The target is the transcriptional regulatory protein TctD.

Target sequence: MRILIAEDDSILADALTRSLRQGGYAVDHVKTGLEADSALCAQTFDLLILDLGLPRLPGHEVLRRLRARNSHLPVLILTASDSVDARVKGLDLGADDYMAKPFALAELEARVRALTRRGAGADAARRGRRLDGHPSRPAQLRPGRTNRLYQ

Starting minibinder: MSEEAKIVKNIIKSFIETYGIKNEEDLIYWFGDPGSEDEFDVFKAILRQFLKREGYEEYFKYVDNVTFEEYLEILEELQ

In silico complex, binder last:
């Protein structure tokens, strides 16, 4: 699983990169929308984590270009804006999910797992008959992030 | 603790109140393992995003310069 992080805050990007690599993902990082667009054209990824406030090319334009190329790449938006309008615009442009900053590390990790699992499930459904289990099984959540005493 | 560490303590207290952090499990949910020096970067990154949202970017230097040991001491005092 290979993730592209498009984020101009290098402290946040480095922290996320380290955390996601510990989760077993290959992670690439770019700081501008132009670099993000170039990487998306040149390479294959399993998830894009996209900040809307990128310099050079706004994140909305990165997403618009991506979808104009008929890409179904899952996209998670990170945004400083809590406004309903910004969230709706991102989703209308074809983002799969969003998170406001600041966000909990565990919530980001869970959304990353869900989005990479959805992509795998969609691929499986497109190739053949649906099998019971893998993309739809809640029991695939990591036990170490869930306190069993509270279930 | 230093005056700078006291400023960070107040920032963390404000964060805790804002997001309803009640216990160690909530801290792990937000920041990862507080006993891990490697995950201390996650704490700094998230706390900087909180300050940015609140319009307090001038306080980044305090978060950037807080030590892991000061962070652990602050968490102990806030229990």
């Amino acid at each position: 699983m290979r993730i592209l992080i498009a984020e101009d805050d290098s402290i946040l990007a480095d922290a996320l990169t380290r955390s996601l690599r510990q989760g077993g993902y290959a992670v690439d990082h770019v700081k501008t929308g132009l670099e993000a667009d170039s990487a998306l054209c040149a390479q294959t990824f399993d998830l894009l984590i996209l900040d809307l406030g990128l310099p050079r090319l706004p994140g909305h334009e990165v997403l618009r270009r991506l979808r104009a190329r008929n890409s179904h790449l899952p996209v998670l938006i990170l945004t400083a804006s809590d406004s309903v309008d910004a969230r709706v615009k991102g989703l209308d442009l074809g983002a799969d999910d969003y998170m406001a900053k600041p966000f909990a590390l565990a919530e980001l990790e869970a959304r990353v797992r869900a989005l990479t699992r959805r992509g795998a499930g969609a691929d499986a459904a497109r190739r053949g008959r649906r099998l019971d289990g893998h993309p739809s099984r809640p029991a695939q959540l990591r036990p170490g992030r869930t306190n069993r005493l509270y279930q | 603790m230093s005056e700078e560490a006291k400023i960070v303590k107040n920032i963390i207290k404000s964060f805790i109140e804002t997001y309803g952090i009640k216990n160690e499990e909530d801290l792990i949910y937000w920041f990862g393992d507080p006993g891990s020096e490697d995950e201390f970067d996650v704490f700094k990154a998230i706390l900087r995003q909180f300050l940015k949202r609140e319009g307090y970017e001038e306080y980044f230097k305090y978060v950037d310069n807080v030590t892991f040991e000061e962070y652990l001491e602050i968490l102990e005092e806030l229990q």

All structures and effects described here come from computation, and none has been measured in an experiment.

The first trial, Q49N, is predicted to diminish binding sharply. In the starting design, Q49 on the binder's third helix hydrogen-bonds to target D9 and lies against target L12, K101 and P102. Asparagine keeps the amide but is one carbon shorter, so it may be unable to span this site. That is only an inference, since the variant cannot be placed reliably on the target. The starting design remains the parent.

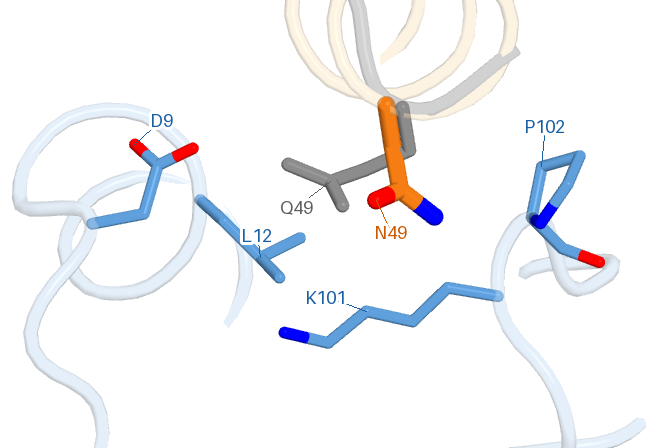
Q49N laid onto the parent's pose near target D9, L12, K101 and P102, with the old side chain gray, the new one orange and target residues blue. Throughout, dashed lines are the polar contacts of just the one model drawn; a bond that most other predictions lack is treated as absent in the text.

With D26E, predicted binding is essentially unchanged. Position 26 lies on the binder's second helix, and neither acidic side chain makes a lasting contact with the target. The binder shifts and its R53 leaves target P102, at no evident net cost. The edit is not kept.

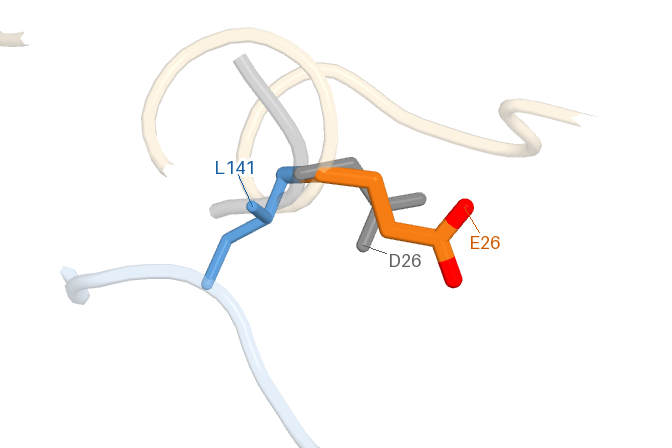
D26E near target L141, with the parent laid onto the variant's pose.

F50L makes the modelled interface deteriorate badly. F50, on the binder's third helix, only grazes target P102, and leucine does the same. The binder moves and its R53 comes away from P102, but D26E tolerates that same loss, so the contacts do not explain the drop. The ring may help support the binder's own fold. The parent keeps F50.

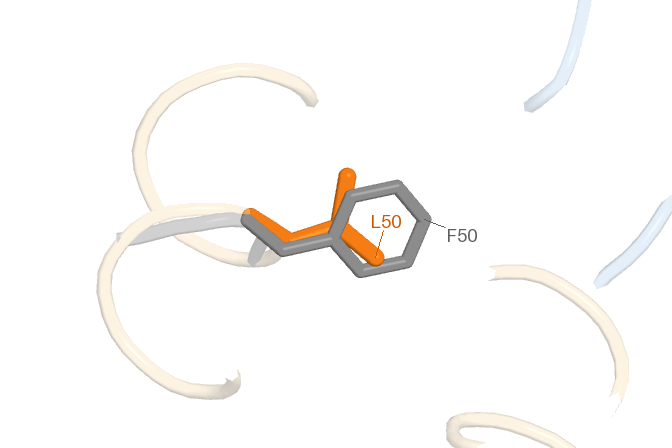
F50L with the parent laid onto the variant's pose and no target residue close enough to draw.

R48K is expected to hurt binding. The arginine, also on the third helix, rests against target I11, whereas lysine hardly reaches it. The positive charge is preserved, which suggests that arginine's length and broad, flat end matter for covering this hydrophobic residue. A new hydrogen bond from binder D38 to target Q22 in the shifted pose does not make up the difference, and R48 stays.

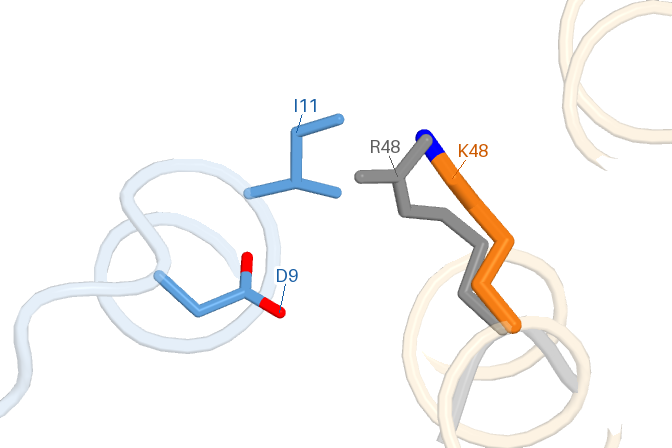
R48K beside target D9 and I11.

The I46F variant is predicted to bind far worse. I46, on the third helix, sits at the margin of target P102, F103 and L105, while phenylalanine presses against target L12, K101, P102 and F103. As the binder repositions, its F15 gains target P102 and its E39 gains target L105, but its Q49 loses L12 and P102 and its Y29 loses target A106. The ring appears to take space that Q49 needs, so the added contacts come at the expense of established ones. The edit is discarded.

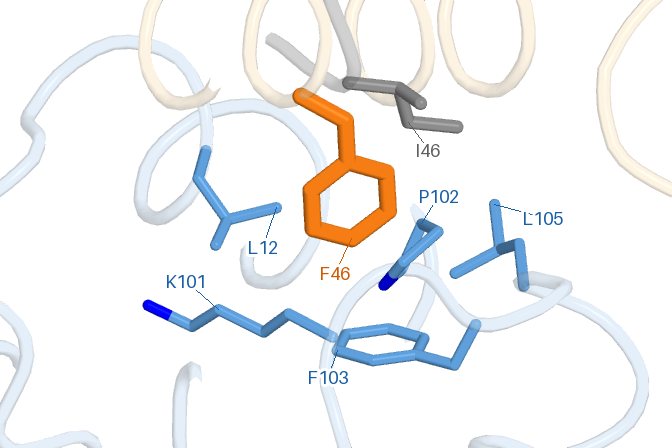
I46F among target L12, K101, P102, F103 and L105.

Q49K is expected to hurt binding severely. Where glutamine bonds to target D9 and lies along target L12, K101 and P102, the lysine variant has no dependable docked structure to inspect. Lysine has the length and could in principle pair with D9, but it would bring a positive charge next to K101 in a largely nonpolar site, which may be the problem. The parent is unchanged.

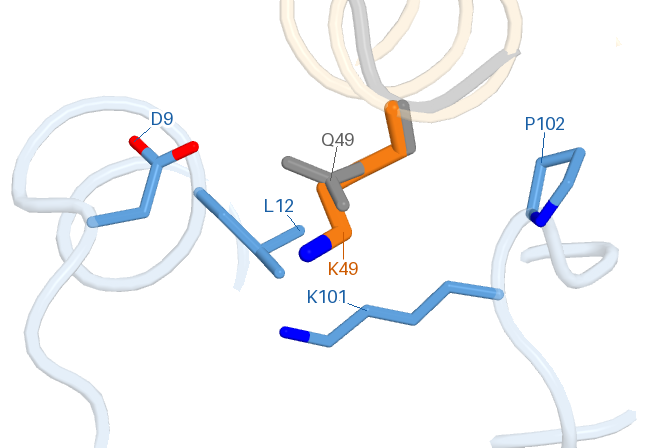
Q49K laid onto the parent's pose beside target D9, L12, K101 and P102.

With F31L, the modelled interface deteriorates. F31, on the binder's second helix, brushes target L105, and leucine loses even that contact as the pose changes. So light a touch seems too little to explain the result, and the ring may also help position the neighbouring binder residues Y29 and W30. F31 is retained.

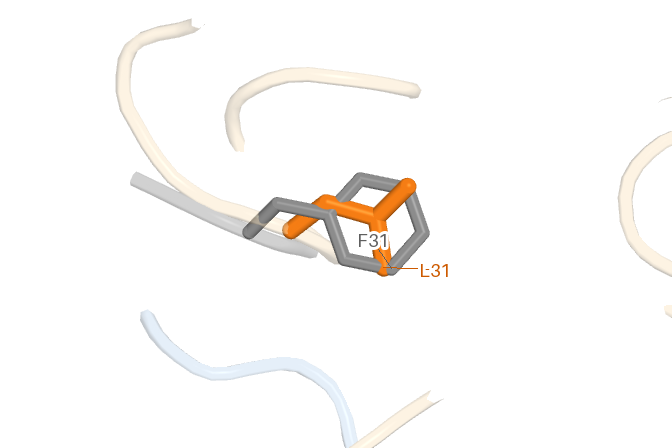
F31L with the parent laid onto the variant's pose and no target residue near enough to show.

W30Y is predicted to diminish binding. W30, on the second helix, covers target P102, F103 and A104, and its backbone hydrogen-bonds to that of target L105. Tyrosine keeps the backbone bond and A104 but gives up P102 and F103, suggesting that the larger indole is needed to span this loop. The shifted pose adds packing of binder D41 on target R18 and binder V42 on target A15, but it also brings binder E39 close to the like-charged target E109. The edit is dropped.

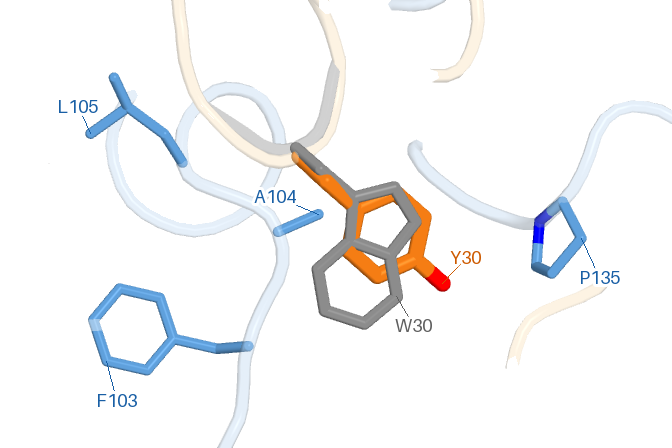
W30Y near target F103, A104, L105 and P135, with the parent laid onto the variant's pose.

A45K is predicted to bind much worse than the parent. The small A45, on the third helix, fits against target I11 and L12. The lysine variant settles into no trustworthy pose, probably because a long, charged side chain has no room where the two helices meet on a hydrophobic surface. Alanine stays.

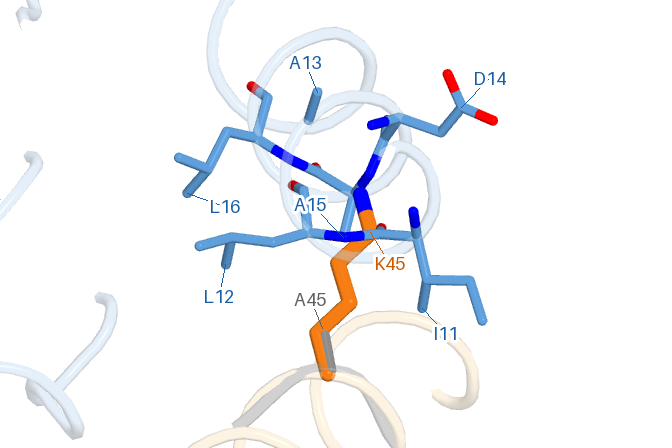
A45K laid onto the parent's pose against target residues I11 through L16.

F31Y is expected to hurt binding. Tyrosine skims target L105 just as phenylalanine does, while the binder shifts, gaining a hydrogen bond from its D38 to target Q22 and losing the contact of its R53 with target P102. These changes offer no clear explanation. Since both leucine and tyrosine fall short, the position may need a ring with no polar group, and the parent keeps F31.

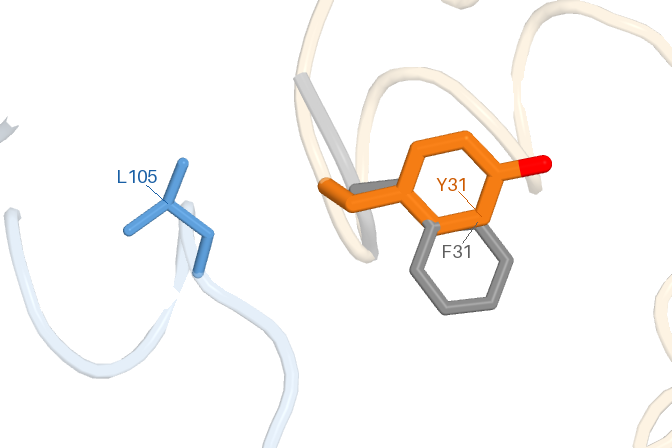
F31Y next to target L105.

V42W is predicted to boost binding. From the third helix, valine reaches only target L105, whereas tryptophan also contacts target A15, L16, F103 and L108. The large ring seems to fill a hydrophobic pocket between two target helices that valine leaves mostly empty. The pose adjusts, and binder D38 again bonds to target Q22, though that bond also appears in variants that fare worse. This design becomes the parent.

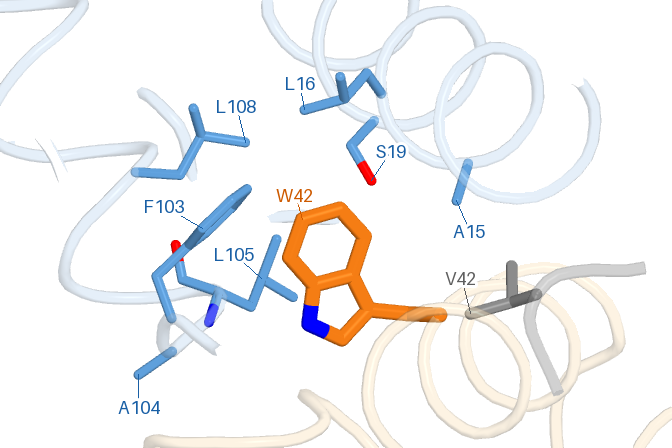
V42W among target A15, L16, S19, F103, A104, L105 and L108.

E39P makes the modelled interface deteriorate drastically. E39 has no consistent contact with the target, yet the proline variant yields no credible complex. Proline lacks a backbone amide hydrogen and restricts the chain, so it may distort the third helix about one turn before binder W42. The edit is not carried forward.

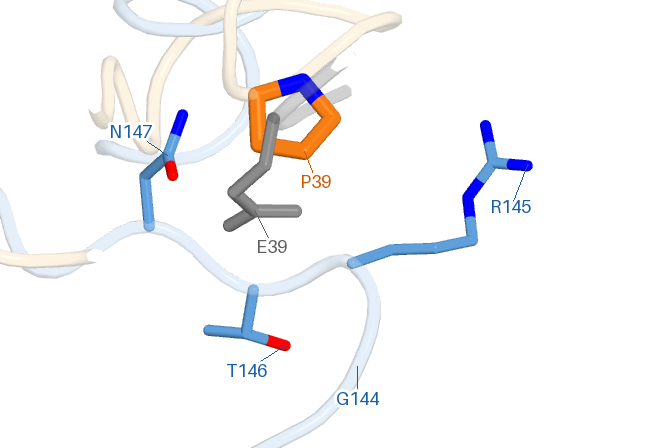
E39P laid onto the parent's pose near target G144, R145, T146 and N147.

Y29T is expected neither to help nor to hurt. Threonine gives up tyrosine's packing on target A104, but still touches target A106 and keeps the backbone hydrogen bonds to target L105 and A106. This second-helix position therefore seems to contribute more through its main chain than through its ring. With nothing gained, the parent keeps Y29.

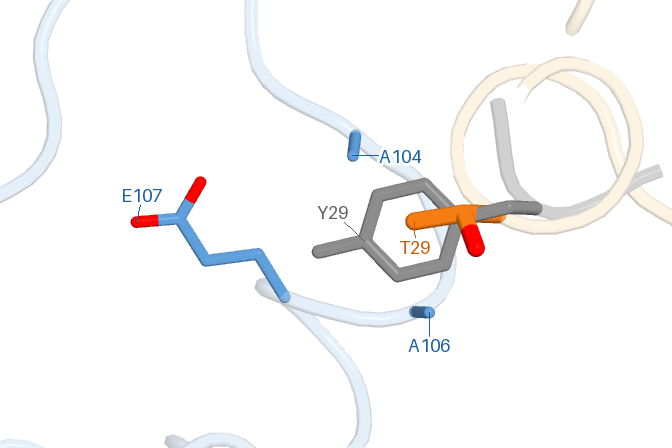
Y29T beside target A104, A106 and E107.

With D41I, the modelled interface improves. D41, on the third helix, forms a salt bridge with target R18, which isoleucine trades for packing on target A15. The binder resettles, and its W42 now touches target L12 and hydrogen-bonds to target S19 and the backbone of A15. Three hydrogen bonds disappear: binder Y29 to the target L105 backbone, binder D38 to target Q22, and binder Q49 to target D9. Nonpolar packing and a better-seated tryptophan apparently outweigh these polar contacts. The design with V42W/D41I is the new parent.

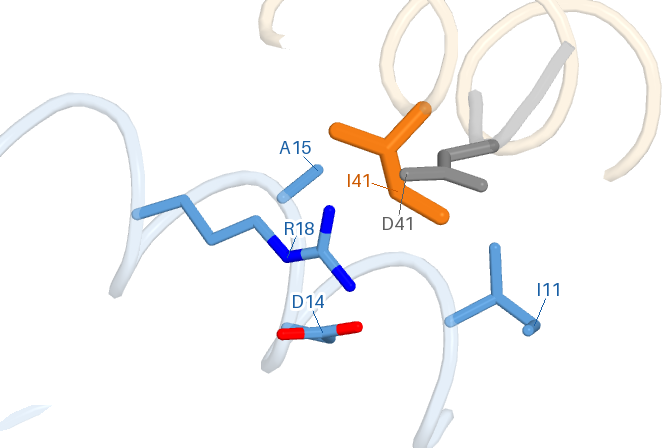
D41I near target I11, D14, A15 and R18.

W42F leaves predicted binding about where it was. Phenylalanine holds on to target A15, F103 and L105 and adds A104, but loses target L12, L16, S19 and L108, along with both of tryptophan's hydrogen bonds. In the altered pose, binder I41 meets target R18, binder I46 meets target F103, and binder Q49 switches from F103 back to target D9, while binder R53 leaves target P143. The new contacts may offset the losses, so either aromatic ring seems to serve. W42 is kept.

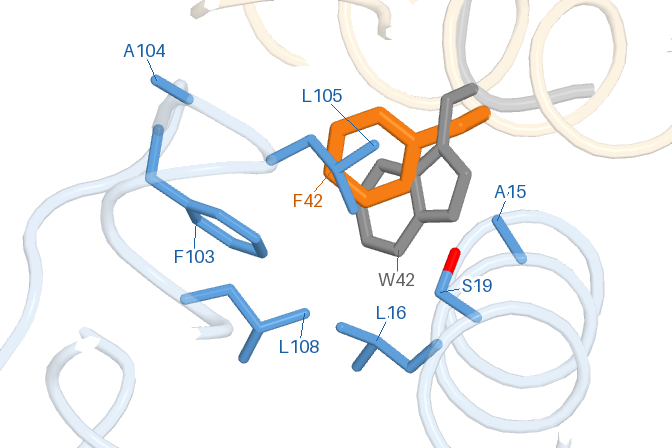
W42F among target A15, L16, S19, F103, A104, L105 and L108, with the parent laid onto the variant's pose.

Q49M is expected to help binding. In this parent, Q49 lies against target L12, K101, P102 and F103 and hydrogen-bonds to the F103 backbone. Methionine keeps that packing without the bond, and binder R53 loses target P143. A long, uncharged, nonpolar chain probably suits this site better than an amide, which is costly to strip of water. That reading also fits the poor predictions for the shorter asparagine and the charged lysine, although those were tried on the starting design. The edit is kept.

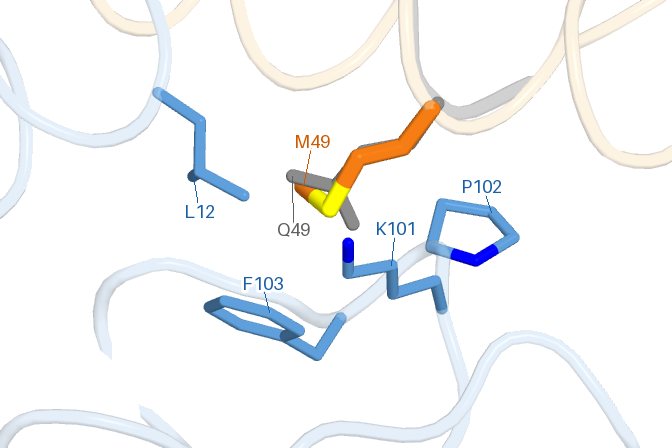
Q49M against target L12, K101, P102 and F103.

The best design overall carries D41I/V42W/Q49M. It is predicted to bind far better than the starting design, and its interface is modelled with confidence.

Final sequence: MSEEAKIVKNIIKSFIETYGIKNEEDLIYWFGDPGSEDEFIWFKAILRMFLKREGYEEYFKYVDNVTFEEYLEILEELQ

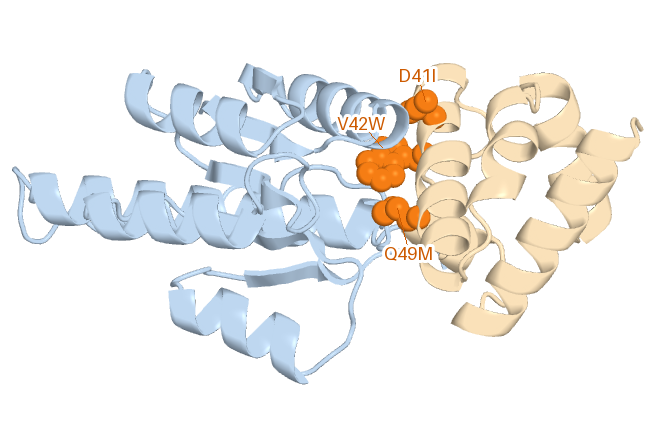
The final complex, with the target pale blue, the binder pale orange and the side chains that differ from the start shown as orange spheres.

The predictions favor a binder that covers the target's hydrophobic surface from I11, L12, A15 and L16 across to P102, F103, L105 and L108. On the binder's third helix, that means an aromatic ring at 42, a nonpolar side chain such as isoleucine at 41, a small residue at 45 and a long, uncharged one such as methionine at 49. On the second helix, they favor tryptophan at 30, with backbone hydrogen bonds from positions 29 and 30 to target A106 and L105, while the side chains at 26 and 29 have some latitude. Binder F15 and Y19 add cover on target P102. Arginine suits binder position 48, where it rests on target I11 and in the final model pairs with target D9, and binder R53 pairs with target D82.

The predictions disfavor lysine at binder positions 45, 48 and 49, a shortened side chain at 49, a bulky ring at 46, tyrosine at 30 and proline at 39. They also favor leaving binder F31 and F50 as phenylalanine, even though both have little contact with the target.